# Reshaping an antibody against a DUF1857 protein

The target sequence ends in an aspartate, an acidic residue that lies within the site this antibody addresses. The target is a DUF1857-domain-containing protein from leotiomyceta, and the binder is an antibody Fv. All structures and outcomes here are computed, and none has been tested experimentally.

Target: MVTFNFAYTAPINPPGASPVLTPAQVWTGLQYKVRRAEKFVPVITACEVISEELPASRADGQHVITRRATFAEGAGPKGGGTIVEVCRLYAPCRIDFGQEDGTTVGNYVSVGLAGELMMTYVFEWRVEGVVEGSERARELEGGYVKMAKMAVEGSIDTIRKIVKGEIAMD

Starting binder: VH: EVQLVESGPGLVQPSQSLSITCTVSGFFLELYGIHWVRQSPGKGLEWLGVIQIFSATKYNAAFISRLSITKDNSKSQVFFKMNSLQPNDTAVYYCDRRDLSGRGIAYWGQGTLVTVSA VL: DVLMTQSPLSLPVSLGDQASISCRSSQTLLDSKGINKLEWYLQKPGQSPKLLIYKASNRAYGVPDRFSGSGSGTDFTLKISRVEAEDLGVYYCFQSLQYTLTFGGGTKLEIK

Structure prediction before any mutation:
Amino acid sequence: MVTFNFAYTAPINPPGASPVLTPAQVWTGLQYKVRRAEKFVPVITACEVISEELPASRADGQHVITRRATFAEGAGPKGGGTIVEVCRLYAPCRIDFGQEDGTTVGNYVSVGLAGELMMTYVFEWRVEGVVEGSERARELEGGYVKMAKMAVEGSIDTIRKIVKGEIAMD
Amino acid sequence: EVQLVESGPGLVQPSQSLSITCTVSGFFLELYGIHWVRQSPGKGLEWLGVIQIFSATKYNAAFISRLSITKDNSKSQVFFKMNSLQPNDTAVYYCDRRDLSGRGIAYWGQGTLVTVSA
Amino acid sequence: DVLMTQSPLSLPVSLGDQASISCRSSQTLLDSKGINKLEWYLQKPGQSPKLLIYKASNRAYGVPDRFSGSGSGTDFTLKISRVEAEDLGVYYCFQSLQYTLTFGGGTKLEIK
Repeated sequence: MVTFNFAYTAPINPPGASPVLTPAQVWTGLQYKVRRAEKFVPVITACEVISEELPASRADGQHVITRRATFAEGAGPKGGGTIVEVCRLYAPCRIDFGQEDGTTVGNYVSVGLAGELMMTYVFEWRVEGVVEGSERARELEGGYVKMAKMAVEGSIDTIRKIVKGEIAMD
Repeated sequence: EVQLVESGPGLVQPSQSLSITCTVSGFFLELYGIHWVRQSPGKGLEWLGVIQIFSATKYNAAFISRLSITKDNSKSQVFFKMNSLQPNDTAVYYCDRRDLSGRGIAYWGQGTLVTVSA
Repeated sequence: DVLMTQSPLSLPVSLGDQASISCRSSQTLLDSKGINKLEWYLQKPGQSPKLLIYKASNRAYGVPDRFSGSGSGTDFTLKISRVEAEDLGVYYCFQSLQYTLTFGGGTKLEIK
């Protein structure tokens, strides 16, 4: 079993960005993505909220969403099929995703030195049947890195398009 | 428990404006689209429009010149306004929420009857 | 606009009969991911409409398995395998693919 860790950051409002996204818009967009990942990720064909537990309904005060994402055949981190995730929301800036196999993803909105908004995703993939340091392990790592970059940049791009009214909504 | 409740005027005179308030509970309004549908004896169910996240709107093409949908997320309220009512606008008006998982209109308000006098 | 045509407009049945309701759209309801954006609703007398079927064939939560949806593209069918008194009312199909969103004209299921 090999564990791969990667983090990727992109500016939310690079020079020339229009409209300029506010922290509130980004947070709303990320919460929407939890429920409608298929609007954000081309290889996801369906996203279903299985349950949502509001802070008031839990003893620990945690906002928890369990969701199922379905991937196109041959696509995604598992080559298709479905992935169930437990999503823990920490308003206004953090969402943690846990998968059944122990894989984790974090979605973070942060502020850079000059006050600029940044989006960071942090990944830990857990992969069985692969030898550490093998050619297969390096090939998987390359694919995961590409997926991570696409996820961050695609999320920013999709949120901006939604704010512009350019994406059909529910 | 998800709930939507319409509050409207009941009776409207011809050529006047209709204002209906939809008050929602059991979910965060800012994260969901709220649709408006009406039902009249002559035309059955008609979709009128939607207000989405970030207050993005789409309107039925037949109503776009006289329909305005706005909201206040902090009050969990959606505001439906339609101008220039005529007797054939007599209908039950619903506010609705779709399931974000693409499961259709899972939650309907009770509806409010609006009668436009002849 | 996408025109939604239902047939029949009225469907008289005896309790226990099978019922079948047709919905046809003027253009395909398949989205870019191969999903049919077609829903079925039942409105019982004196009630708000209630979702029965989404994505052409999936039953909504709490809907009995005697209801089934089928079809793809432009032709869709709702079947009730054994009609019960609580199934009486008006059935509507609805397309959620393209704005303006549109309902069918309705099919009234009623006792002979």

Numbering is sequential along each chain. The starting design is the first running best, and it stays so until a variant outperforms it.

## Heavy-chain histidine 35 to threonine

Against the target, this variant is predicted to perform on par with the running best. His35, in CDR-H1, rests against target Asp170 and hydrogen-bonds to its backbone. The shorter threonine makes no lasting contact, so that bond appears dispensable. His35 stays.

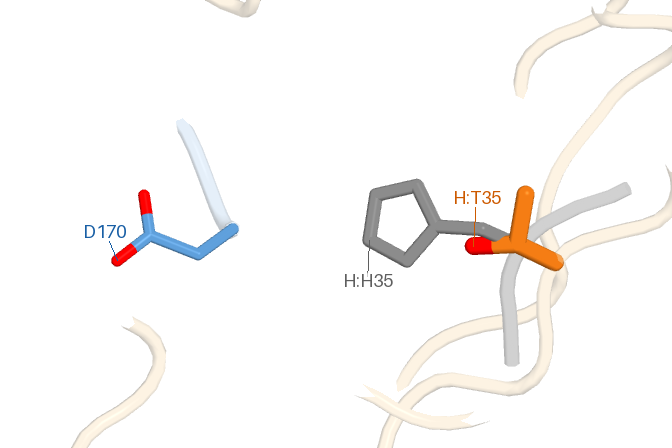
Heavy-chain histidine 35 to threonine near target Asp170, with the old side chain gray, the new one orange and target residues blue. These views use one predicted model apiece and draw its polar contacts as dashes; some don't hold up in repeat predictions, and the text doesn't count them.

## Heavy-chain serine 101 to aspartate and light-chain lysine 33 to proline

Bearing these replacements, the binder is predicted to bind less strongly. Ser101, in CDR-H3, grazes target Arg36, Cys47 and Glu48. Lys33, in CDR-L1, hydrogen-bonds to the backbone of target Glu38 and Ile44. Aspartate might repel Glu48, and proline cannot donate hydrogen bonds, but the variant has no reliable placement and the pairing leaves the cause open.

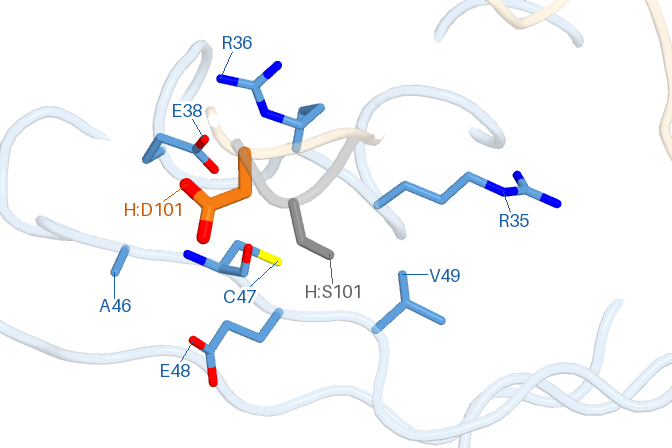
Heavy-chain serine 101 to aspartate, laid onto the earlier pose near target Arg36, Cys47 and Glu48.

## Light-chain lysine 33 to asparagine

Versus the running best, this variant is expected to bind worse. Asparagine keeps neither of lysine's bonds to target Glu38 and Ile44, and light-chain Tyr99 also loses its bond to the backbone of target Met169. Polarity alone seems insufficient: lysine's reach and positive charge probably suit these backbone oxygens.

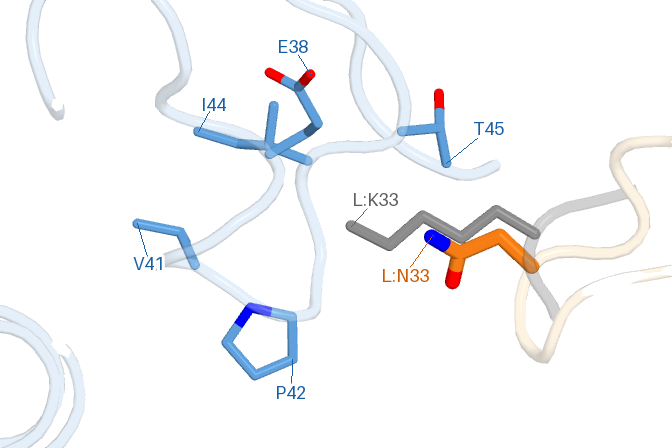
Light-chain lysine 33 to asparagine near target Glu38 and Ile44.

## Heavy-chain isoleucine 53 to tyrosine

The predicted outcome for target engagement is a large loss. Ile53, in CDR-H2, nestles among target Tyr32, Ile162 and Met169, a hydrophobic cluster suited to a compact, greasy side chain. With tyrosine, no dependable pose emerges. Its ring and hydroxyl are probably too bulky or polar for this spot.

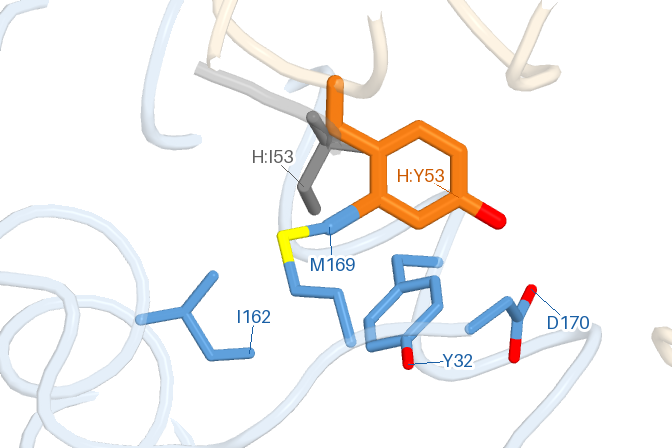
Heavy-chain isoleucine 53 to tyrosine near target Tyr32, Ile162 and Met169.

## Heavy-chain glutamine 52 to leucine

This variant's computed performance roughly matches the running best. Gln52, in CDR-H2, lies against target Met169 and hydrogen-bonds to its backbone. Leucine gives up the bond but keeps the packing, suggesting that nonpolar contact serves about as well. Gln52 is retained.

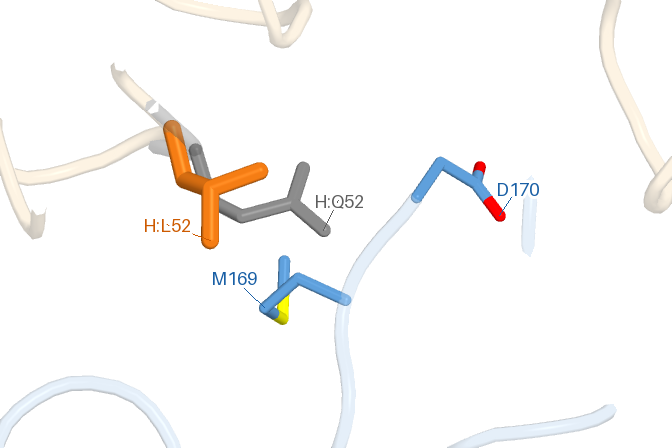
Heavy-chain glutamine 52 to leucine near target Met169 and Asp170.

## Heavy-chain serine 101 to leucine

With this replacement, the binder is predicted to bind much less strongly. Serine only brushes target Arg36, Cys47 and Glu48, yet leucine leaves the complex without a convincing arrangement. Light contact need not mean spare room: this polar stretch may admit only a small side chain.

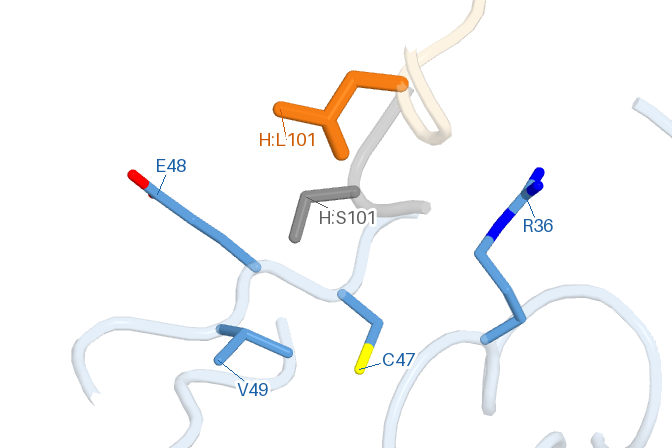
Heavy-chain serine 101 to leucine near target Arg36, Cys47 and Glu48.

## Heavy-chain arginine 98 to glutamine and serine 101 to arginine

Compared with the running best, this variant is expected to bind far worse. Arg98, in CDR-H3, lies against target Asp170, and glutamine removes a positive charge beside that acid. Arginine at 101 adds bulk next to target Arg36, fitting the idea of limited room. The pose is uncertain, and either replacement could be responsible.

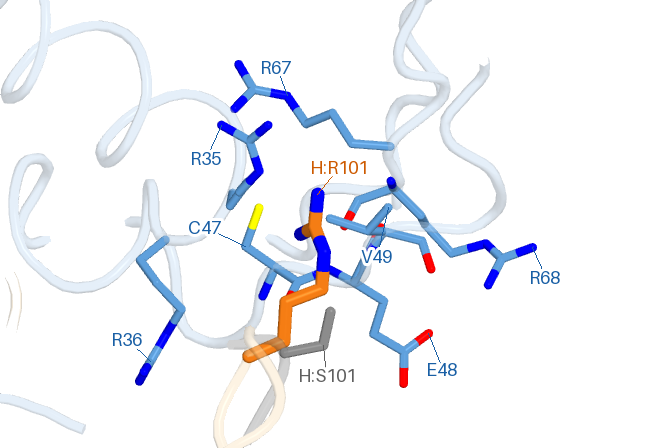
Heavy-chain serine 101 to arginine, laid onto the earlier pose near target Arg36, Cys47 and Glu48.

## Heavy-chain leucine 100 to tryptophan and light-chain lysine 33 to histidine

The modelled effect on engagement is a loss. Leu100, in CDR-H3, leans on target Arg36, where tryptophan would need more space. Histidine is shorter than Lys33 and usually neutral, so it may miss the target backbone. With no trustworthy pose and neither replacement tested alone, both explanations are tentative.

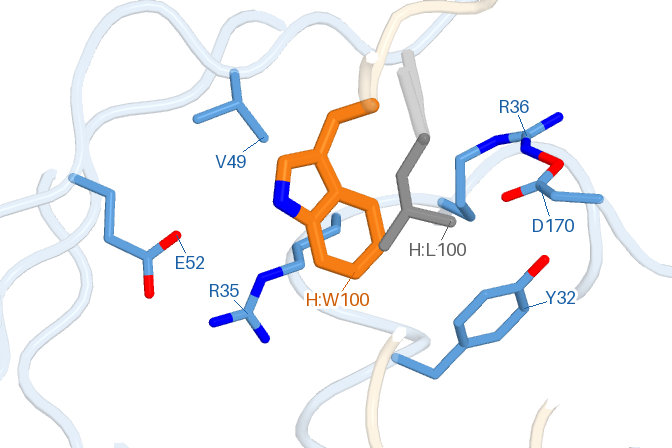
Heavy-chain leucine 100 to tryptophan near target Arg35, Arg36 and Asp170.

## Heavy-chain tyrosine 32 to isoleucine

Against the target, this variant is predicted to perform far worse than the running best. Heavy-chain Tyr32, in CDR-H1, hydrogen-bonds to target Arg35, while the isoleucine variant finds no settled position. Both hydroxyl and ring are gone, so the cost could reflect the bond, the loop's shape or both.

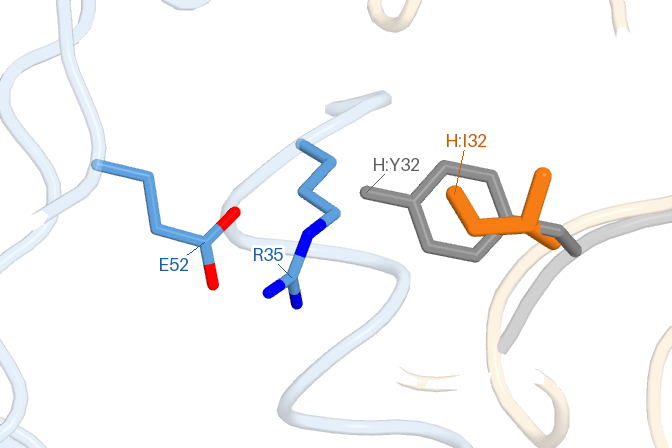
Heavy-chain tyrosine 32 to isoleucine near target Arg35 and Glu52.

## Light-chain lysine 33 to proline

Carrying proline alone, the binder is predicted to bind less strongly, again without a reliable pose. Proline cannot replace lysine's bonds to target Glu38 and Ile44, and it may distort the loop. It could therefore account for the earlier loss alongside heavy-chain Asp101, whose own effect remains unknown.

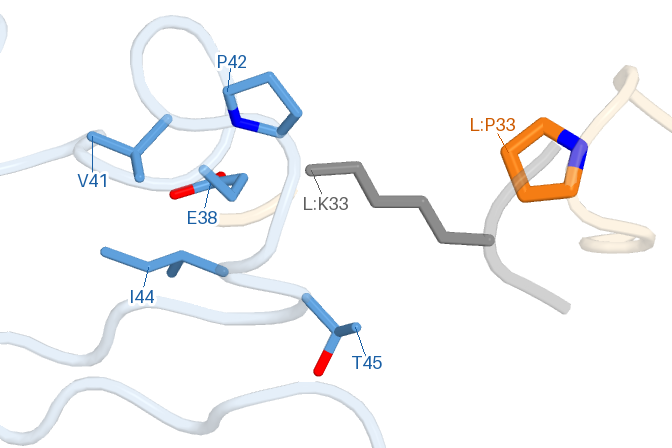
Light-chain lysine 33 to proline near target Glu38 and Ile44.

## Heavy-chain glutamate 30 to lysine and alanine 56 to valine

Versus the running best, this variant is expected to bind far better. Position 30, in CDR-H1, reverses its charge but still only skims target Thr28 and Gln31. In CDR-H2, Ala56 has no lasting contact, whereas valine reaches target Val163 and Gly165. Heavy-chain Leu31 also trades contact with target Thr28 for target Tyr32.

Extra hydrophobic packing is a plausible explanation, although the charge change may contribute and neither replacement is isolated. Both are carried into the new running best.

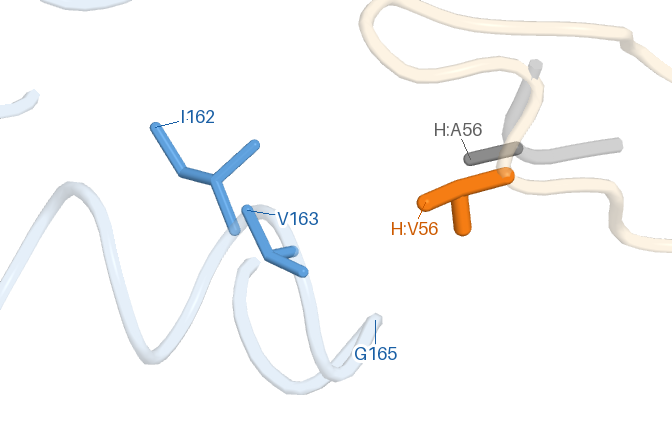
Heavy-chain alanine 56 to valine near target Ile162, Val163 and Gly165.

## Heavy-chain phenylalanine 28 to proline and glycine 33 to serine

The predicted outcome for engagement is essentially no change. Both positions lie in CDR-H1. Phe28 rests on target Leu54, whereas proline merely grazes target Arg35. Gly33 brushes target Asp170, and serine adds a faint touch on Met169. The Leu54 contact looks expendable, unless serine compensates. Neither replacement is kept.

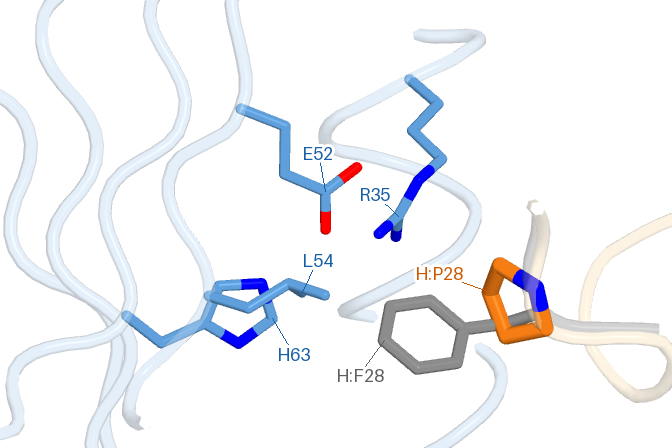
Heavy-chain phenylalanine 28 to proline near target Arg35 and Leu54.

## Heavy-chain arginine 103 to threonine

This variant is predicted to perform far better than the running best. Arg103, in CDR-H3, forms a salt bridge with target Glu48, and threonine makes a hydrogen bond to it instead. Heavy-chain Leu100 now packs against target Asp170 and bonds to it through its own backbone, although heavy-chain Asp99 also comes near that like charge.

The shorter side chain may let the loop settle closer, outweighing the lost salt bridge. Thr103 joins Lys30 and Val56 in the running best.

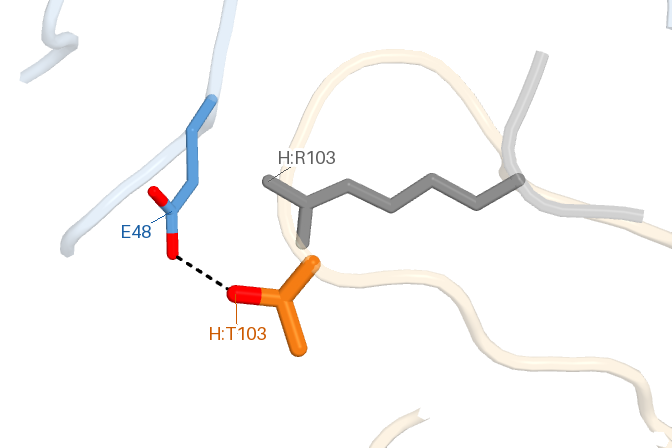
Heavy-chain arginine 103 to threonine near target Glu48, with the old binder laid onto the new pose.

## Heavy-chain phenylalanine 28 to proline and glutamine 52 to aspartate

Bearing these replacements, the binder is predicted to bind less strongly. Proline again gives up target Leu54 and grazes Arg35. Gln52 by now only packs against target Met169, as does aspartate. Heavy-chain Tyr32 regains a bond to target Arg35, and light-chain Tyr99 regains contact with target Ala168, so the contacts do not readily explain the loss.

Since an earlier Pro28 variant held level, suspicion falls on a negative charge beside Met169 and the acidic Asp170. That remains an inference, and neither replacement is kept.

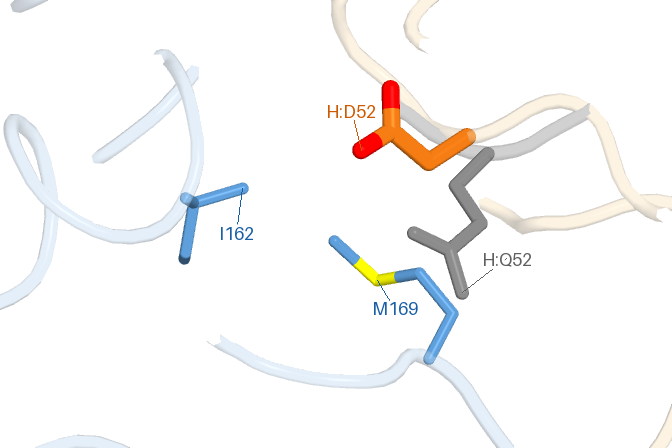
Heavy-chain glutamine 52 to aspartate near target Ile162 and Met169.

## What this target wants

The overall best carries heavy-chain Lys30, Val56 and Thr103. It has a confidently modelled interface and is predicted to bind far better than the start.

Final binder: VH: EVQLVESGPGLVQPSQSLSITCTVSGFFLKLYGIHWVRQSPGKGLEWLGVIQIFSVTKYNAAFISRLSITKDNSKSQVFFKMNSLQPNDTAVYYCDRRDLSGTGIAYWGQGTLVTVSA VL: DVLMTQSPLSLPVSLGDQASISCRSSQTLLDSKGINKLEWYLQKPGQSPKLLIYKASNRAYGVPDRFSGSGSGTDFTLKISRVEAEDLGVYYCFQSLQYTLTFGGGTKLEIK

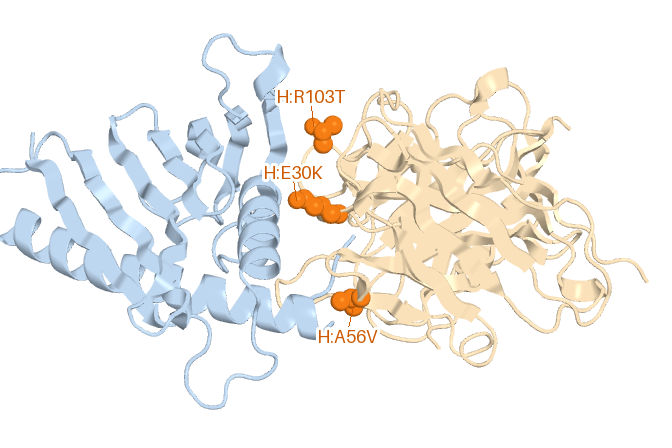
The final complex, with the target pale blue, the binder pale orange and side chains that differ from the start as orange spheres.

The predictions favor hydrophobic CDR-H2 side chains against the target's helices: compact Ile53 at Tyr32, Ile162 and Met169, the untested Phe54 at Thr28, Ile162 and Val163, and Val56, introduced with Lys30, at Val163 and Gly165.

In CDR-H3, they favor small polar residues facing the target's strand. Thr103 bonds to Glu48, and Ser101 now bonds to the backbone of Cys47, while Leu100 meets Asp170. Heavy-chain Tyr32 is worth keeping even though its bond to target Arg35 is absent from the final model, as is the long, positive light-chain Lys33 at the backbone of target Glu38.

Heavy-chain positions 35 and 52 appear to tolerate losing their hydrogen bonds. The predictions argue against tyrosine at heavy-chain 53, bulk at heavy-chain 101, a shorter residue at light-chain 33 and, more tentatively, an acid at heavy-chain 52.